Student: Which surface of the target does this minibinder cover?

Tutor: The target is a thioesterase domain-containing protein from Aquisalinus. The binder covers a nonpolar helical patch, a neighbouring helix rich in glycine and serine, and the strands alongside.

Student: Here are the sequences.

Target: MANSVPDLTPDALERIEKDIAGSGMSRWLNISATAENDGLSYRLGFAEGHIGNPVIRALHGGVISSFLESCARLELIARLSPGVHLRTTSVHTSYFRSSKAQDMLARISLQRVGRRFAFVEATGWQGEEDNVVARSAIGIRVIRSGEE

Starting binder: HDSDSSSQRAELRRVLRRLERVLRRYQDDGVFDIEEARDAIQAFLRAMPFSPNFPLYKMLYSRAGSPEELEEFLRFAIHFVRAELQ

Computed backbone of the complex, before any changes:
């Protein structure tokens, strides 16, 4: 079973930056992306508003899951044809460790990209990459021009 | 002694169902029922635990000027309620 997924487009970062600039939620989450050797790395830029538990100063779980979903959508925007509409149909987030009041990094693994549906895994960590804080399984319907 | 916690979780589940219903109807129909959407969002704002950034949640909602911005806020709210229930 081949896992053929679309390559990053030559203008991937431009598309991502445009999408972030047009999204109040992405700007509130302080999302950025950078090109690395084998793909894109995403960052949540910590802000005090992201704290959910002021006693332990952990990021709210909703901040984390929103960040991971946003990265999954940005990864598809960076790879799919212009003009597709993405509709998130499911998000299932597992939290493995308490987060800290600092930036979070994420990477995206496209498990499947079909004509009408993508299944995406998003992994978020703080510090060393193997110190995973959360992982989300995200289903996204891909709606192409003339389809519903 | 834990009845308040159990009651709070029941309220959060009701809020989650309301938010999900509003979002699903928009996704199916392409338009919001404005009164239903407002009611669901107000229930969300009332039910969430205190956050230093709670005024910012209200500001982001008040700036949702298009159906797309409102849909984005609803997805955001659902993330927060789901996290509180885990």
């Amino acid at each position: 079973m081949a896992n053929s997924v679309p390559d990053l487009t030559p203008d991937a970062l431009e598309r991502i930056e445009k999408d972030i600039a047009g999204s109040g939620m992405s700007r509130w989450l302080n999302i950025s992306a950078t090109a690395e050797n084998d793909g894109l790395s995403y960052r949540l830029g910590f802000a005090e508003g992201h704290i959910g538990n002021p006693v332990i100063r952990a990021l709210h779980g909703g901040v984390i899951s929103s960040f991971l979903e946003s990265c999954a959508r940005l990864e598809l925007i960076a790879r799919l044809s212009p003009g597709v509409h993405l509709r998130t149909t499911s998000v299932h987030t597992s939290y493995f460790r308490s987060s800290k009041a600092q930036d979070m990094l994420a990477r995206i693994s496209l498990q499947r990209v079909g004509r009408r549906f993508a299944f995406v895994e998003a992994t978020g960590w703080q510090g060393e990459e193997d110190n995973v804080v959360a992982r989300s399984a995200i289903g996204i319907r891909v709606i192409r021009s003339g389809e519903e | 002694h834990d009845s308040d916690s159990s009651s709070q979780r029941a309220e959060l589940r009701r809020v989650l169902r309301r938010l999900e219903r509003v979002l699903r109807r928009y996704q199916d129909d392409g338009v919001f029922d404005i009164e239903e959407a407002r009611d669901a969002i107000q229930a969300f704002l009332r039910a969430m635990p205190f956050s230093p950034n709670f005024p910012l949640y209200k500001m982001l909602y008040s700036r949702a000027g298009s159906p797309e911005e409102l849909e984005e806020f609803l997805r955001f709210a659902i993330h927060f309620v789901r996290a509180e229930l885990q």

How are changes judged?

Tutor: Nothing is measured in a lab: the structures are predicted, and each outcome reflects a model's rating of the interface. Every step is compared with the parent, the best design so far.

Student: What does E72Y/A83H do?

Tutor: It scores far below the parent. Binder position 72 trades its hydrogen bond to target Ser23 for one to Ser70, while the new His83 reaches beyond target Gly61 to His60 and Tyr95. The pose shifts, perhaps to accommodate two added rings in the binder's fourth helix.

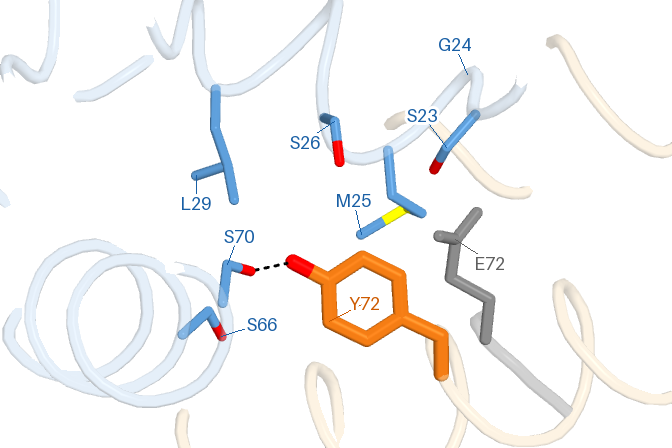
E72Y near target Ser23, Met25 and Ser70, with the old side chain gray, the new one orange and target residues blue. Each close-up shows one of several predicted models, with close polar atoms joined by dashes; the text goes by what most predictions agree on, which may be fewer bonds.

Student: What about Q27L/I41L?

Tutor: That comes out ahead in the prediction and becomes the parent. In the binder's first helix, Leu27 loses a backbone hydrogen bond to target Arg87 but still rests against it, plausibly suiting the arginine's hydrocarbon stem. Binder Leu41 makes no lasting contact, while Phe54 now meets target Met25 and Trp28. Either change could be responsible.

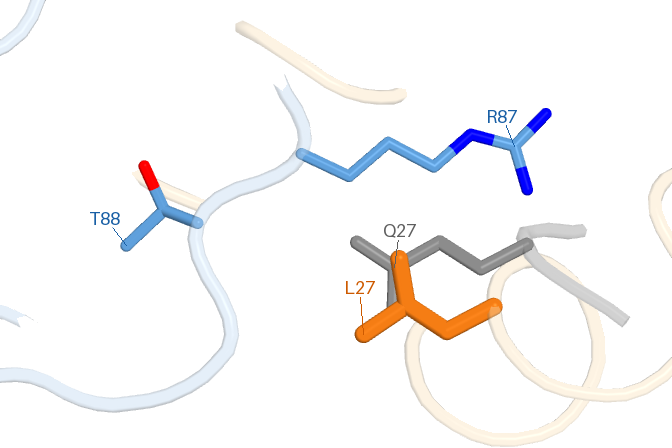
Q27L beside target Arg87 and Thr88.

Student: And F80V/Q86N?

Tutor: It scores level, so the parent stays. Binder Phe80 spans target Trp28, His60, Gly62 and Val63, whereas valine reaches only His60. The shorter binder Asn86 just grazes target Tyr95. New contacts between the first helix and target Arg87, Thr89 and Arg141 may compensate.

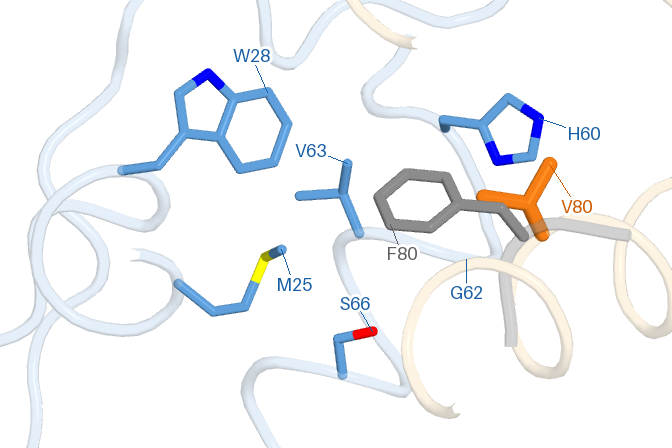
F80V among target Trp28, His60, Gly62 and Val63.

Student: How does Y26W/F54N fare?

Tutor: It comes out behind. Binder Trp26 leans on target Arg87 more fully than tyrosine does, but in the binder's loop, Asn54 keeps target Trp28 and loses Met25. A small polar amide is probably a poorer cover for that greasy patch.

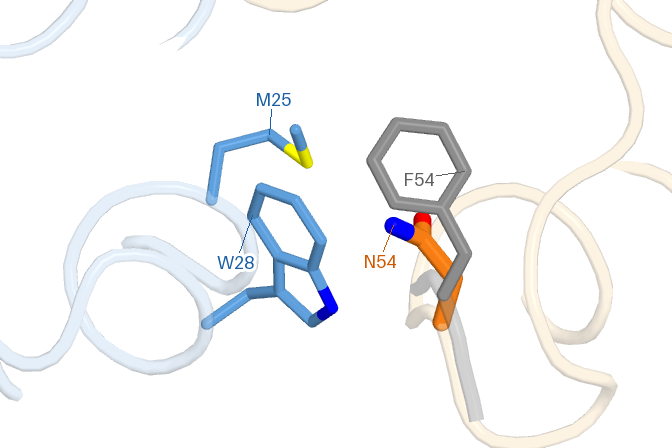
F54N beside target Met25 and Trp28.

Student: What happens with F80N/R82Q?

Tutor: The prediction puts it far behind. Binder Asn80 retains only target Gly62, and Gln82 loses the arginine's faint touch on target Val91. Since valine is tolerated at 80, asparagine's polarity or shape may matter more than its size, though the other change could contribute.

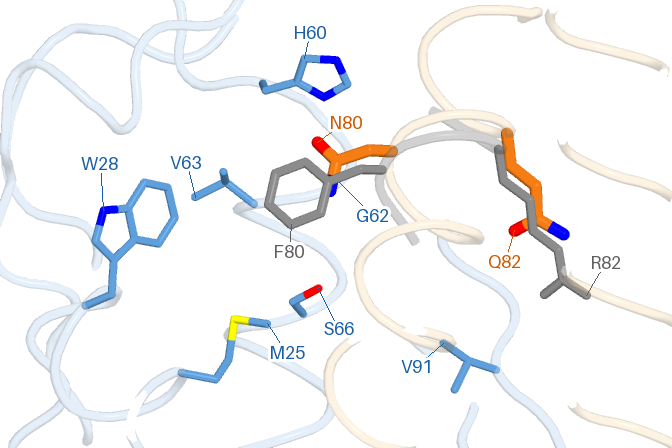
F80N/R82Q near target Trp28, His60, Gly62, Val63 and Val91.

Student: And F80Y/A83F?

Tutor: This scores above the parent and replaces it. Binder Tyr80 lies against target His60 and Val63. Phe83 extends alanine's lone contact with target Gly61 to His60 and Tyr95, and a glycine leaves room for such a ring. Elsewhere, binder Tyr26 gains a hydrogen bond to target Arg87, and Arg75 gains one to the backbone of target Thr88. The credit belongs to the pair.

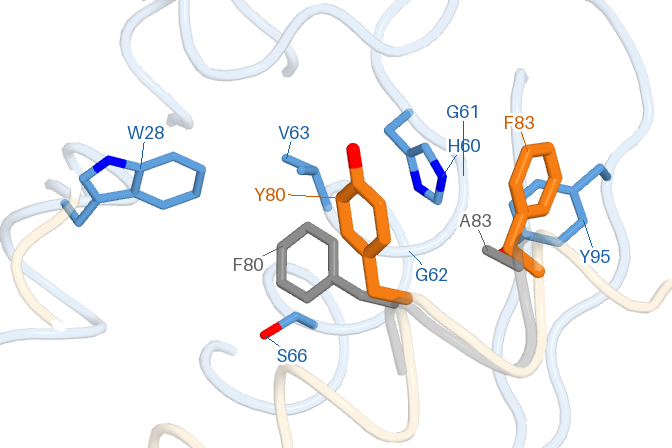
F80Y/A83F among target His60, Gly61, Val63 and Tyr95.

Student: What does P67L/F73D do?

Tutor: It falls far below the new parent. Binder position 67 has no lasting target contact either way. Binder Phe73 rests on target Met25, which aspartate hardly reaches, and a charge is a poor partner for methionine. Replacing proline might also disturb the start of the fourth helix.

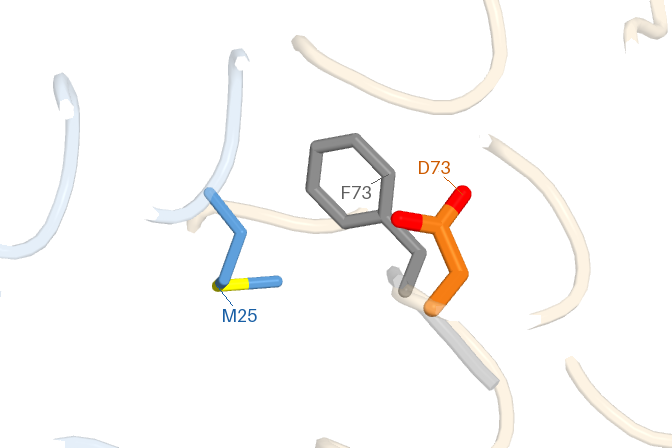
F73D beside target Met25.

Student: And L56S/E84T?

Tutor: It comes out far behind. Binder Ser56 gains a hydrogen bond to target Trp28, and Thr84 preserves the one to target His60, but binder Phe50 and Pro55 leave Trp28. These contacts don't readily explain so large a drop. Leu56 may support the binder's own fold.

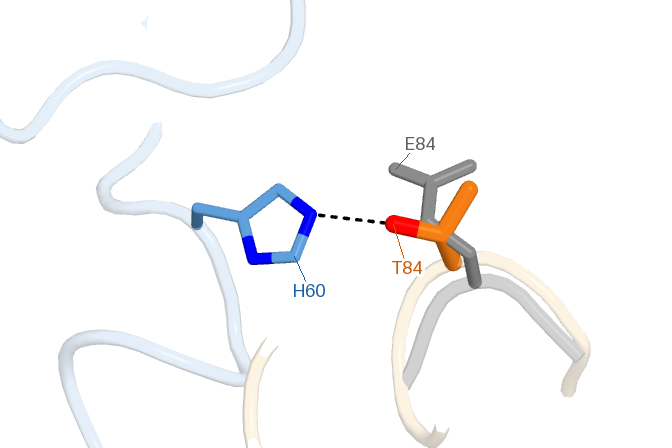
E84T beside target His60.

Student: What about R75T/Y80A?

Tutor: That scores far below the parent, and the pose moves. Binder Arg75 makes a salt bridge with target Glu69 and a hydrogen bond to the Thr88 backbone, and the short, neutral threonine makes neither. Binder Ala80 only brushes target His60 and Gly62. Two likely supports disappear together.

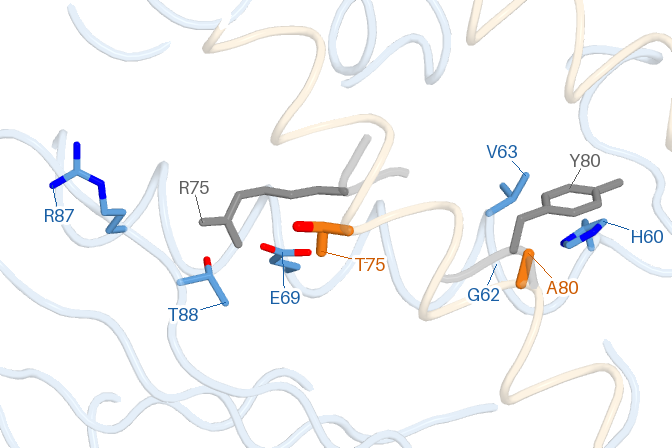
R75T/Y80A near target His60, Val63, Glu69 and Thr88.

Student: How does H79Y/Y80T compare?

Tutor: It comes out even and is not kept. Binder Tyr79 retains most of histidine's contacts and the hydrogen bond to target Glu69, but loses Gly62 and the bond to Ser65. Binder Thr80 touches only target His60. As with valine, a small branched side chain seems workable there.

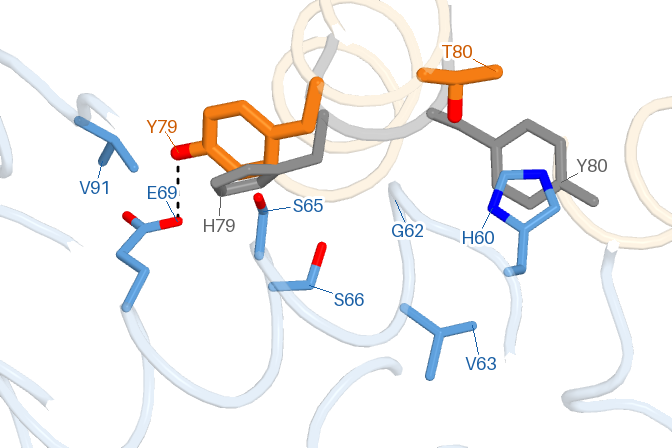
H79Y/Y80T among target His60, Ser65, Ser66, Glu69 and Val91.

Student: And E72Q/E84N?

Tutor: The prediction places it behind. Both binder amides keep their hydrogen bonds, to target Ser23 and His60 respectively, though binder Tyr26 loses its bond to target Arg87. Neutral groups may be weaker partners than carboxylates here.

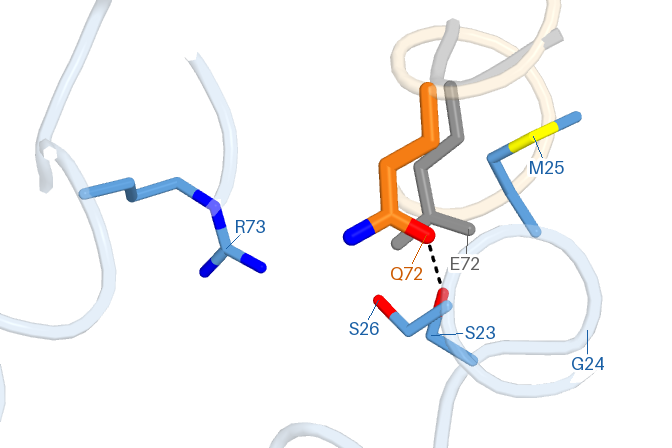
E72Q near target Ser23 and Met25.

Student: What does Y57L/F83A give?

Tutor: It scores about the same, so the parent stands. Binder position 57 has no lasting target contact, and Ala83 gives up target His60 and Tyr95, keeping Gly61. The ring at 83 therefore looks dispensable, unless Leu57 offsets its loss.

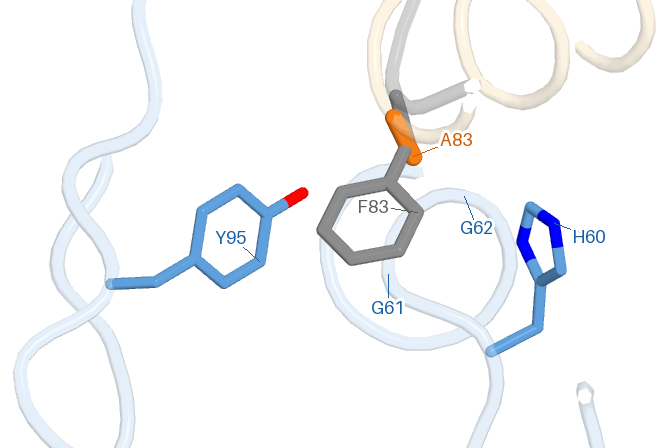
F83A near target His60, Gly61 and Tyr95.

Student: What about E72D/E84K?

Tutor: It lands far behind in the prediction. Binder Asp72 still bonds to target Ser23, but Lys84 loses target His60. Charge reversal at 84 is a plausible cause, although the shorter acid at 72 may also cost something.

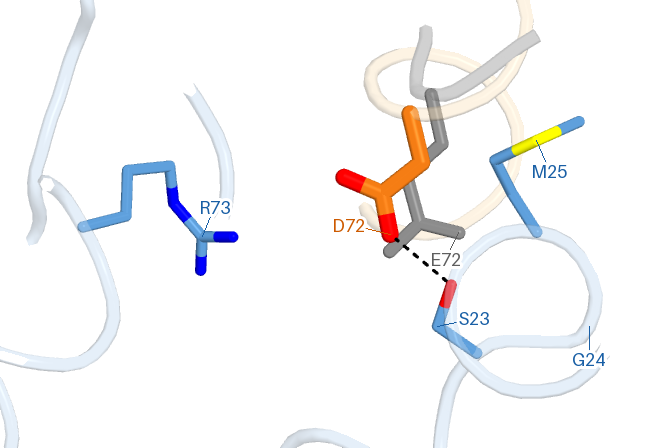
E72D near target Ser23 and Met25.

Student: And R18M/F54Y?

Tutor: That scores below the parent. Binder position 18 stays off the interface. Tyr54 loses phenylalanine's contact with target Trp28, as does binder Phe50 nearby. The added hydroxyl may favor a different arrangement of the loop.

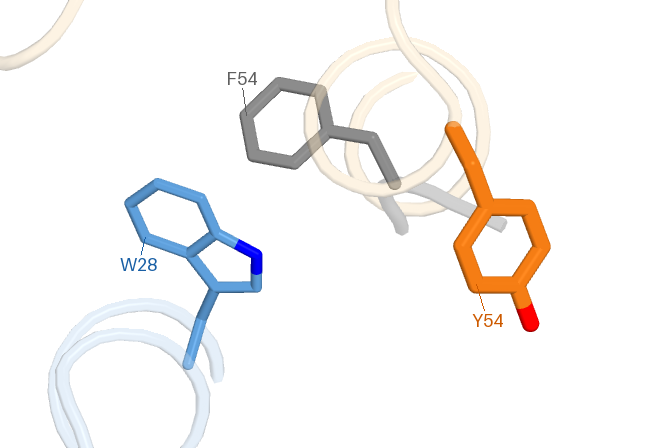
F54Y near target Trp28.

Student: What if the pair is F54Y/F73Y?

Tutor: It also comes out behind. Binder Tyr73 keeps the contact with target Met25, while Tyr54 and Phe50 again leave target Trp28. The repeated pattern points toward F54Y, though that change never appears alone.

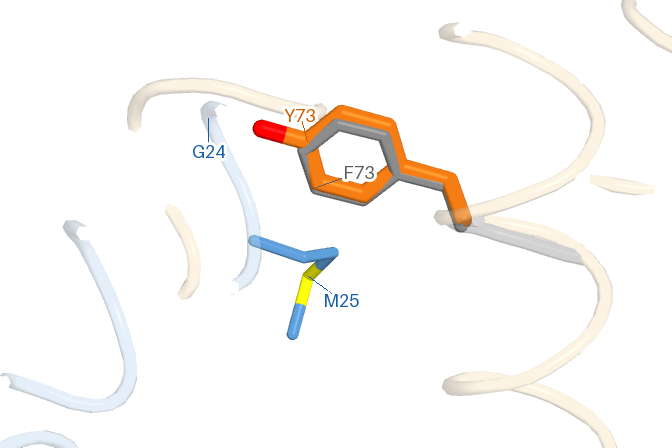
F73Y beside target Gly24 and Met25.

Student: How does P55K/R75H fare?

Tutor: It scores far below the parent. Binder Lys55 loses proline's contact with target Trp28. Binder His75 still touches target Glu69 and Thr88, but without the salt bridge or backbone hydrogen bond. Histidine is shorter than arginine and mostly neutral, which could explain those missing links.

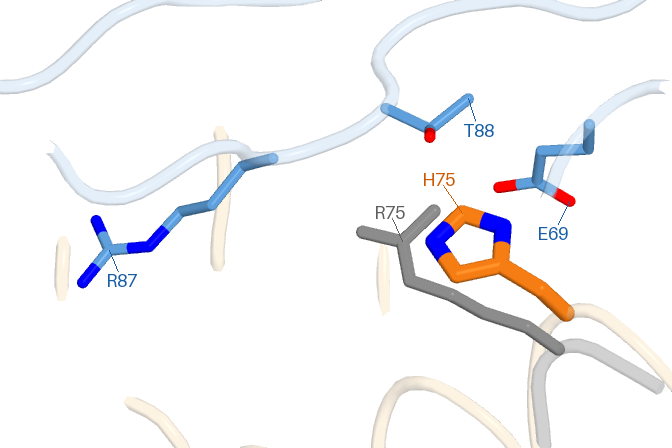
R75H near target Glu69, Arg87 and Thr88.

Student: And F50G/H79F?

Tutor: It comes out far behind, with no reliable placement of the binder, so the new contacts cannot be read. In the parent, Phe50 touches target Trp28, and His79 hydrogen-bonds to target Ser65 and Glu69. Glycine removes the first ring and may loosen the loop, while phenylalanine can form neither bond.

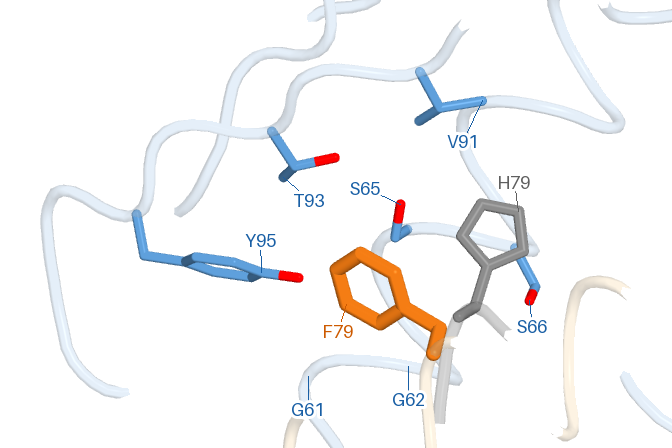
H79F near target Gly62, Ser65, Ser66 and Val91.

Student: What does D39A/F50D do?

Tutor: The prediction has it behind. Binder position 39 makes no lasting target contact. Binder Asp50 leaves target Trp28, as do Phe54 and Pro55, and binder Leu56 and Leu60 move in. A charge probably suits that ring poorly, with the leucines offering partial compensation.

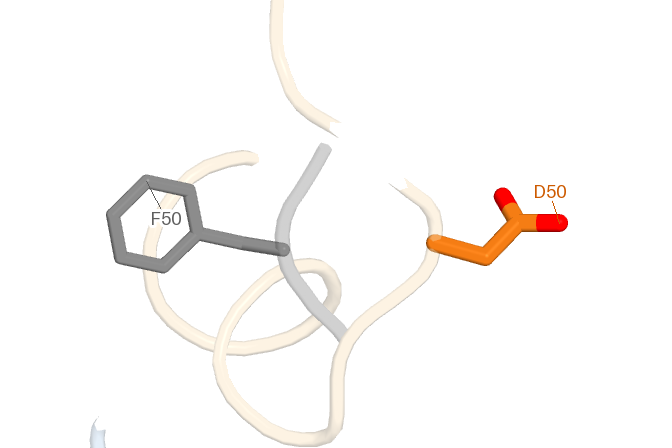
F50D, with the old binder laid onto the new pose and no target residue close enough to draw.

Student: And E72Q/Y80K?

Tutor: That scores far below the parent. Binder Gln72 keeps its bond to target Ser23, while Lys80 touches target His60 but loses Val63. E72Q also appears in a milder loss, so suspicion falls on placing a positive charge in this partly nonpolar spot.

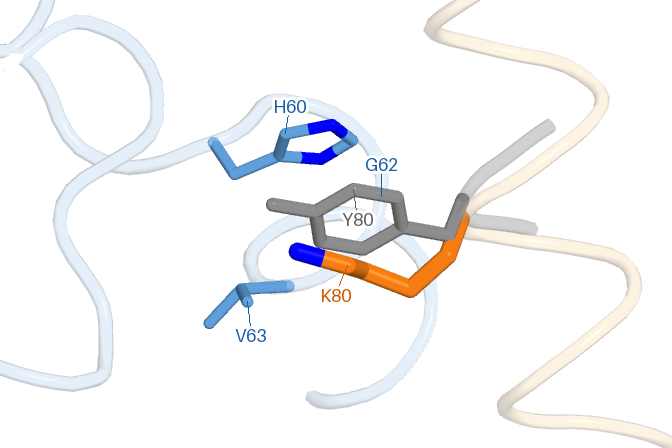
Y80K near target His60, Gly62 and Val63.

Student: Which design is best overall?

Tutor: The one carrying Q27L/I41L/F80Y/A83F. It scores above the start and its interface is confidently predicted, though real binding is unknown.

Final binder: HDSDSSSQRAELRRVLRRLERVLRRYLDDGVFDIEEARDALQAFLRAMPFSPNFPLYKMLYSRAGSPEELEEFLRFAIHYVRFELQ

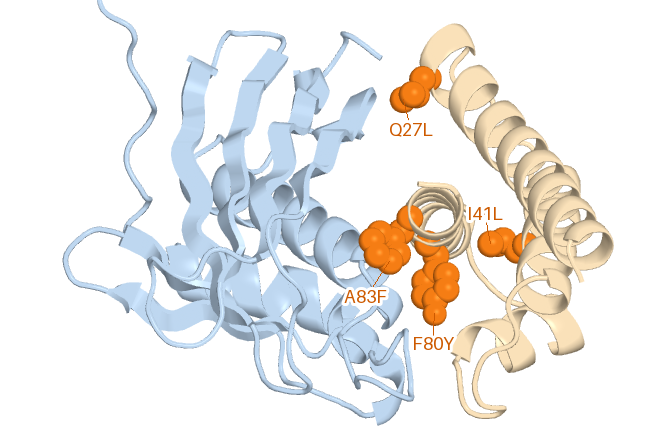
The whole final complex, with the target pale blue, the binder pale orange and side chains that differ from the start as orange spheres.

Student: So what does this target want from a binder?

Tutor: The predictions favor an interface built on the binder's fourth helix, although paired changes make each preference an inference. They favor arginine at binder position 75 for target Glu69 and Thr88, and a hydrogen-bonding ring at 79, histidine or tyrosine, facing target Ser65 and Glu69. Glutamates at 72 and 84 suit target Ser23 and His60. Binder position 80 takes an aromatic or a small branched side chain, while the ring at 83 appears optional.

They also favor nonpolar cover for target Met25 and Trp28, supplied by binder Phe73, Phe76, Phe50, Phe54 and Pro55, although some designs rearrange that loop and stay level. Binder Tyr26 and Leu27 cover the strand at target Arg87.

The changes to avoid, by these predictions, are charges at binder positions 50, 55 and 73, lysine at 80 or 84, asparagine or alanine at 80, asparagine or tyrosine at 54, serine at 56, and the loss of hydrogen-bonding reach at 75 or 79.